The binder covers a mostly helical surface on a tail protein from Ligilactobacillus salivarius, where short loops and hydrophobic side chains lie among polar and charged groups. The sequence considered here may be a single domain of that protein.

Target: MNSLIKLTDEAKKALQGIGLSVQDFTDKSGKMKSISDIFEMLNSHTKDMTKTQKGVLFNTLFGTTG

The binder is an antibody Fv, made of heavy-chain (HC) and light-chain (LC) variable domains.

Starting design: VH: QVQLQESGPGLVKPSETLSLTCTVSGGSVSDKYYGWGWIRQPPGKGLEWIGSIDSSRSTYYNPSLKSRVTISVDTSKNQFSLKMNSMTAADTAVYYCARVLGFYEDSSGRRNSLRFQYWGQGTLVTVSS VL: QSALTQPPSVSGAPGQRVAISCTGSSANIGAGSLVHWYQQLPRTAPKLLIYGNILQRSGVPDRFSGSQSGTSASLVITGLQPEDEADYFCQSYDNSLRALVFGTGTKVTVL

All structures and changes in binding described here are computed, and none has been tested by experiment. Binder residues carry the prefix HC or LC and are numbered sequentially along each chain, not by an antibody convention.

In the starting model, HC K32, HC Y33 and HC Y104 gather around target E40, while LC L34 lies over target G17, I18 and G19. Target D48 forms salt bridges with HC R115 and LC R57 and a hydrogen bond with HC Q117. This design is the first running best.

## Mutant 1: HC R110Y + HC N112R + LC L55Y

Computationally, the binder carrying HC R110Y + HC N112R + LC L55Y binds more favorably than the starting design. In CDR-L2, LC L55 only grazes target G17, I18, M49 and Q53, whereas the larger tyrosine rests against them. In CDR-H3, HC R110Y gives up a salt bridge to target D24, HC N112R loses a faint touch on target G19, and neither new residue makes a lasting contact.

The pose also shifts, with the HC leaving target K47 and adding contacts at L20, M41 and H45. An aromatic ring on a largely nonpolar patch plausibly helps, but this mutant alone cannot divide the credit. All three swaps carry forward.

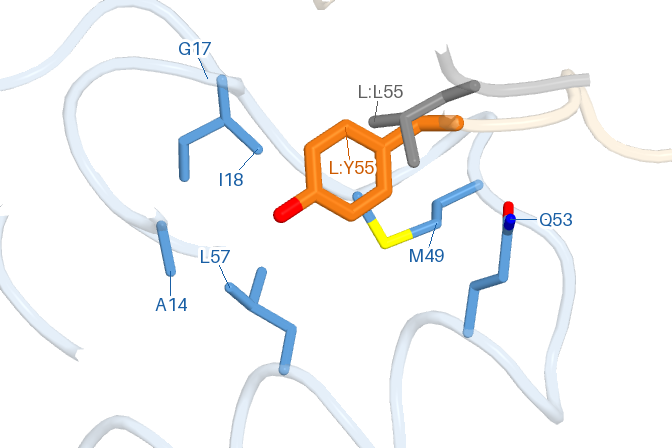
LC L55Y, with the old side chain in gray and the new in orange, beside target A14, G17, I18, M49, Q53 and L57 in blue. Each close-up shows one of several predicted models, with close polar atoms joined by dashes; the text follows the consensus of the predictions, so the two can differ.

## Mutant 2: LC I54T

The LC I54T mutant's predicted affinity stays about level with the running best. Both residues hydrogen-bond to target Q53 through the binder's backbone, which probably explains why the side chain matters little. Elsewhere, HC Y104 picks up a contact with target G19. The swap is not kept.

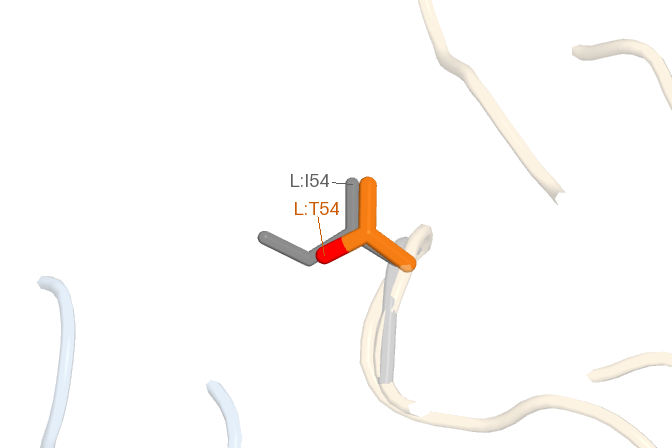
LC I54T, with no target residue near enough to be drawn.

## Mutant 3: HC R115K + LC L34S + LC G52L

Here HC R115K + LC L34S + LC G52L sharply lowers predicted binding. In the running best, HC R115 hydrogen-bonds to the backbone of target I18 and H45, LC L34 lies against target G17, and LC G52 just reaches that same glycine.

The mutant cannot be placed reliably on the target, so any explanation rests on the old contacts. Lysine lacks arginine's broad array of hydrogen-bond donors, serine offers little packing surface, and leucine may not fit where glycine sits. Any of these could contribute, and none is kept.

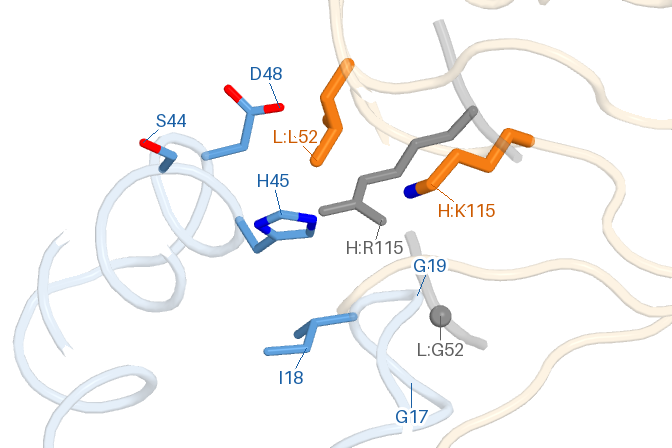
HC R115K and LC G52L with target G17, I18, G19, S44, H45 and D48.

## Mutant 4: LC Y55L

Against the running best, LC Y55L is predicted to make a poorer binder. This reversion removes the ring that covers target G17, I18, M49 and Q53, and no dependable pose emerges. Because both HC swaps from mutant 1 remain, it isolates the tyrosine's contribution, which probably comes from spanning the patch more fully than leucine can. LC Y55 stays.

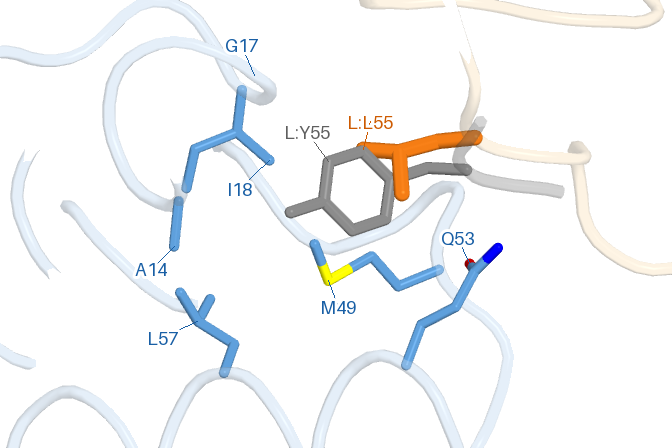
LC Y55L beside target A14, G17, I18, M49, Q53 and L57.

## Mutant 5: LC Y51R

Between LC Y51R and the running best, the advantage in predicted binding goes to the running best. Although LC Y51 is a framework residue, it presses against target I18 and M49 and hydrogen-bonds to target D48. Arginine could in principle pair with that aspartate, but the mutant has no well-defined pose. The site seems to favor a ring for the nonpolar residues combined with a hydroxyl for the acid, and the tyrosine is retained.

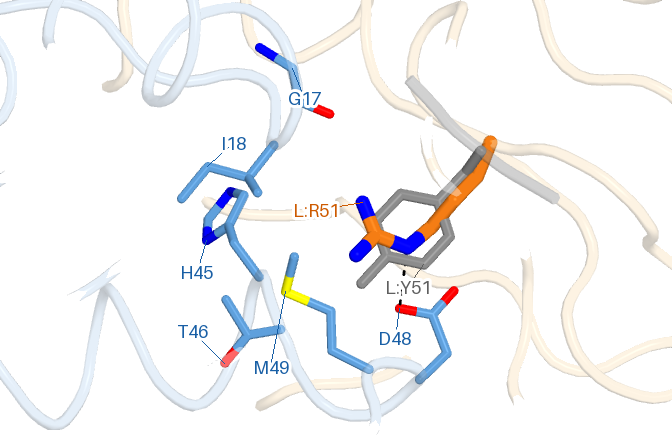
LC Y51R among target G17, I18, H45, T46, D48 and M49.

## Mutant 6: HC Y104T

The computed effect of HC Y104T is unfavorable for binding. From CDR-H3, the tyrosine lies along target loop residues L20 and S21. The much shorter threonine probably cannot cover that loop, although its placement is too uncertain to show this. The swap is dropped.

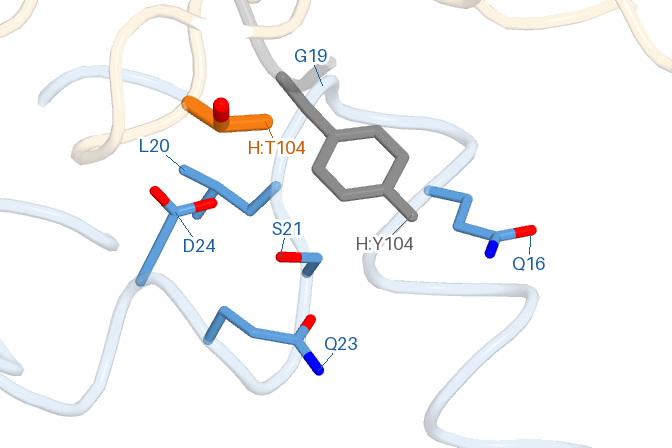
HC Y104T laid onto the earlier design's pose, near target Q16, G19, L20, S21, Q23 and D24.

## Mutant 7: HC G102L + LC L34F + LC Y55L

Computationally, the binder carrying HC G102L + LC L34F + LC Y55L binds far less favorably than the running best. Before the swaps, HC G102 skims target G19 and H45, LC L34 meets target G17, and LC Y55 covers the patch around target I18 and M49. Afterward, there is no trustworthy pose.

LC Y55L is already unfavorable alone. The larger loss here suggests that added bulk at one or both of the other positions also costs something. All three swaps are discarded.

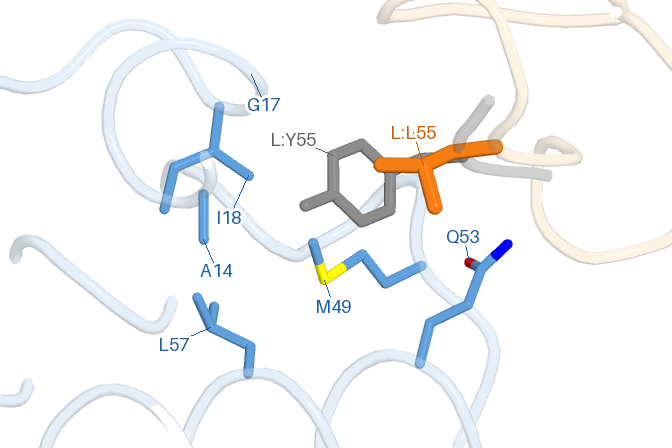
The LC Y55L swap of this mutant, with target A14, G17, I18, M49, Q53 and L57.

## Mutant 8: HC R115N

The HC R115N mutant's predicted affinity sinks below that of the running best. The arginine leans on target I18 and links the backbone of I18 and H45 through hydrogen bonds. Asparagine can also donate hydrogen bonds, but is probably too short to bridge these separate stretches of the target. The mutant's pose is unresolved, and HC R115 stays.

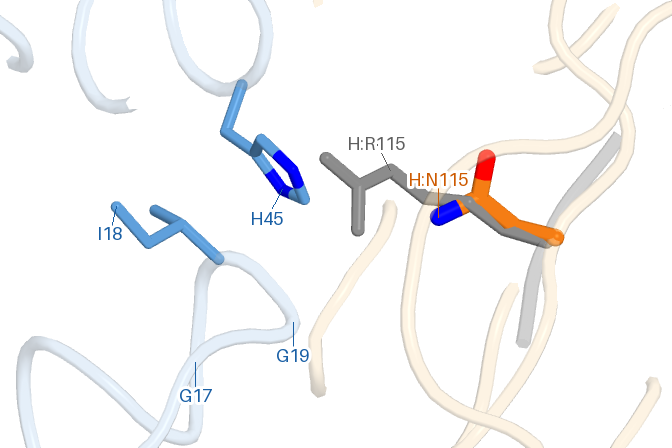
HC R115N with target G17, I18, G19 and H45.

## Mutant 9: HC V100G

Here HC V100G greatly raises predicted binding. Neither valine nor glycine at this CDR-H3 position holds a contact with the target, so direct contacts do not explain the gain.

The changes appear elsewhere. HC R115 regains its salt bridge to target D48, HC Y33 meets target H45, and LC L34 reaches target Q16. In exchange, HC Y33 leaves target E40, HC Y104 leaves target L20, and HC S113 loses a hydrogen bond to the backbone of target Q16. Glycine frees space and permits backbone angles that valine resists, so it may let the loop settle differently. This mutant becomes the running best.

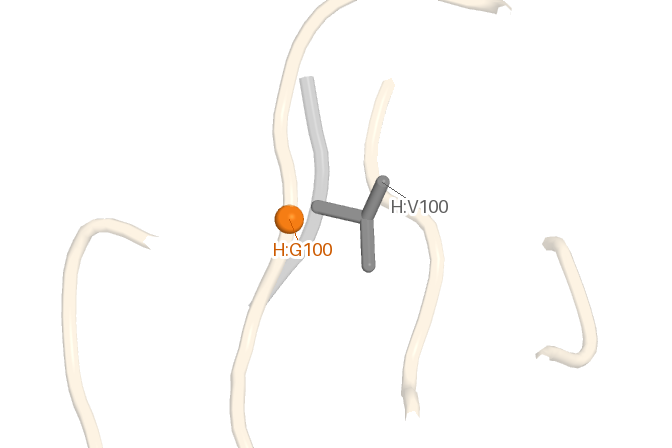
HC V100G, with no target residue close enough to appear.

## Mutant 10: LC S58R

Against the running best, LC S58R is predicted to leave binding essentially unchanged. The main-chain hydrogen bond between this position and the backbone of target D48 survives. Arginine adds a hydrogen bond to the backbone of target K47, and HC K32 gains a salt bridge to target E40, but the new positive charge sits near target K54. Attraction and repulsion may roughly cancel, and the swap is not kept.

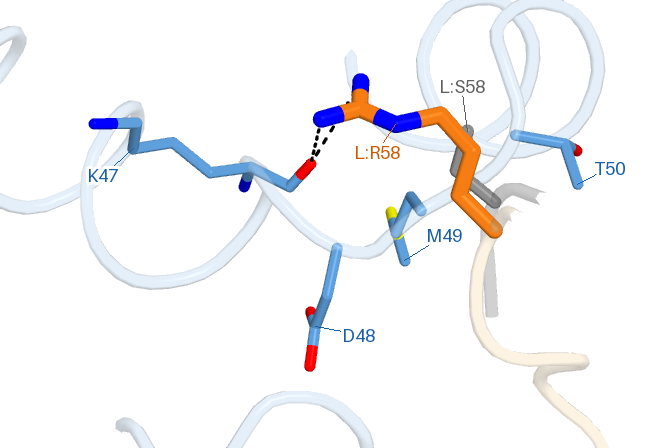
LC S58R beside target K47, D48, M49 and T50.

## Mutant 11: HC R115Y

Between HC R115Y and the running best, predicted binding favors the running best by a wide margin. The arginine now combines a salt bridge to target D48 with hydrogen bonds to the backbone of target I18 and H45. Tyrosine is long, but its rigid, uncharged ring probably cannot reproduce this network. No convincing pose is found, and the swap is rejected.

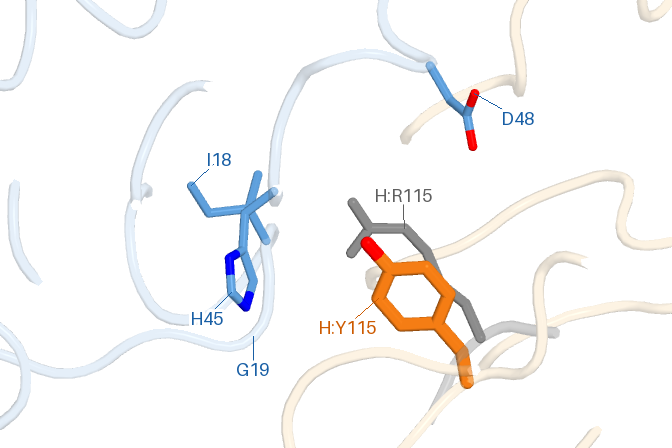
HC R115Y with target I18, G19, H45 and D48.

## Mutant 12: LC R57H

The modeled effect of LC R57H is unfavorable for binding. Arginine rests against target D48, and histidine keeps that contact and even adds a hydrogen bond, so the local contacts do not account for the decline. Neighboring LC Q56 loses its contact with target T50, though that need not be the cause. An extra hydrogen bond does not guarantee an improvement, and LC R57 stays.

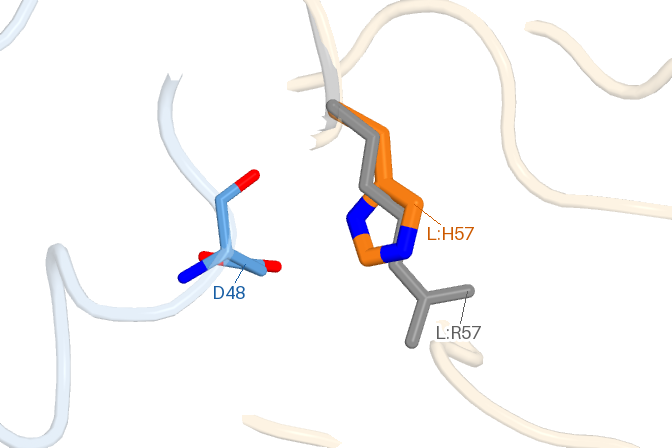
LC R57H next to target D48.

## Mutant 13: LC L34T

Computationally, the binder carrying LC L34T binds more favorably than the running best. In CDR-L1, leucine touches target Q16 and G17, while threonine touches only Q16, so added contact is not the explanation. A compact, partly polar side chain may suit a place beside glutamine. Serine and phenylalanine appear here only alongside other swaps, so they neither confirm nor refute that idea. LC L34T carries forward.

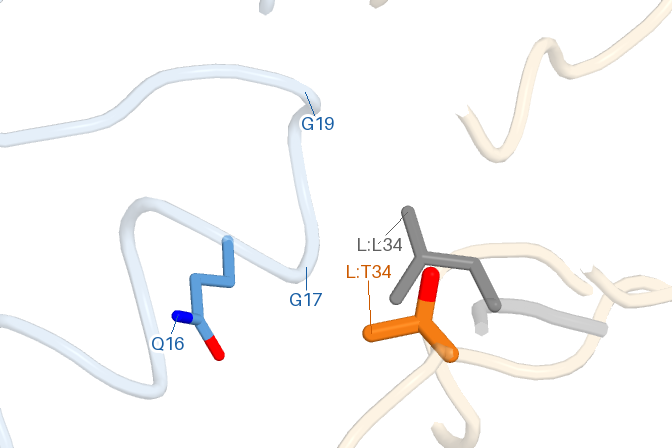
LC L34T beside target Q16, G17 and G19.

## Mutant 14: HC G102Y

The HC G102Y mutant's predicted affinity falls far below that of the running best. Glycine lightly brushes target I18, G19 and H45, whereas tyrosine, for all its size, only brushes H45. The loop probably needs glycine's small size or backbone freedom here, a reading consistent with mutant 7, which has leucine at this position. HC G102 is retained.

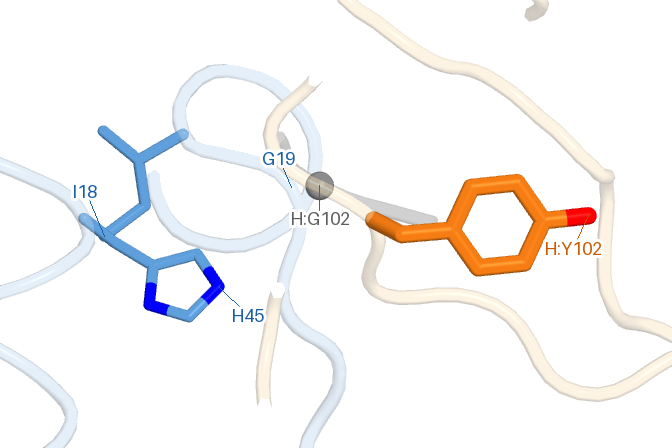
HC G102Y with target I18, G19 and H45.

## Mutant 15: LC S58M

Here LC S58M keeps predicted binding about steady. The backbone-to-backbone hydrogen bond with target D48 persists, as it does with serine and arginine, which suggests a tolerant position. LC Q56 loses its contact with target T50, this time at no evident cost. The running best is unchanged.

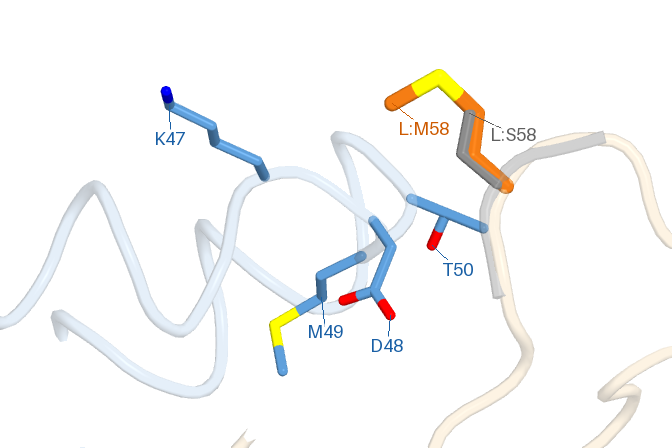
LC S58M beside target K47, D48, M49 and T50.

## The final design and what the target favors

The best design overall is mutant 13, which carries HC V100G + HC R110Y + HC N112R + LC L34T + LC L55Y. It is predicted to bind far better than the starting design, with moderate confidence in the modeled interface.

Final design: VH: QVQLQESGPGLVKPSETLSLTCTVSGGSVSDKYYGWGWIRQPPGKGLEWIGSIDSSRSTYYNPSLKSRVTISVDTSKNQFSLKMNSMTAADTAVYYCARGLGFYEDSSGYRRSLRFQYWGQGTLVTVSS VL: QSALTQPPSVSGAPGQRVAISCTGSSANIGAGSTVHWYQQLPRTAPKLLIYGNIYQRSGVPDRFSGSQSGTSASLVITGLQPEDEADYFCQSYDNSLRALVFGTGTKVTVL

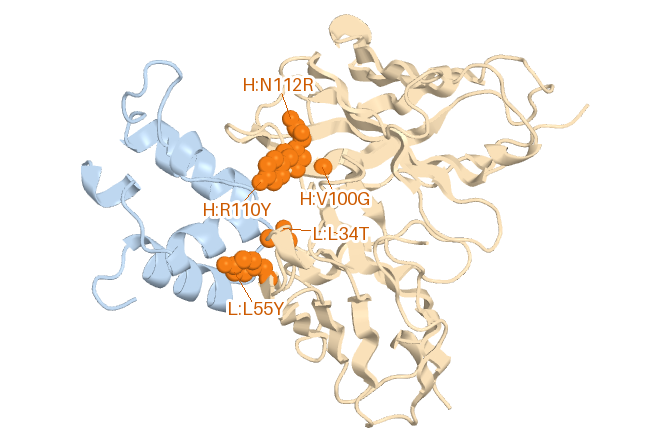
The whole final complex, with the target in pale blue, the binder in pale orange and the side chains that differ from the start as orange spheres.

The predictions favor a polar network around target D48. At its center is an arginine, HC R115, which pairs with the aspartate while reaching the backbone of target I18 and H45. HC Q117 and LC Y51 add hydrogen bonds to target D48, and beside it LC R57 does better than histidine.

They also favor tyrosines over the adjoining surface: LC Y55 across target G17, I18, M49 and Q53, LC Y51 against target M49, and HC Y104 on the target loop at G19 and S21. HC Y33 and HC L101 cover target H45, though neither is tested by a swap. Small residues are preferred at HC G100, HC G102 and LC T34, while LC I54 and LC S58 bond through their backbones and tolerate the swaps tried. The separate value of HC Y110 and HC R112 is unknown.

On these predictions, the changes to avoid are adding bulk at HC G102, replacing HC R115, and removing the aromatic rings of LC Y51, LC Y55 or HC Y104.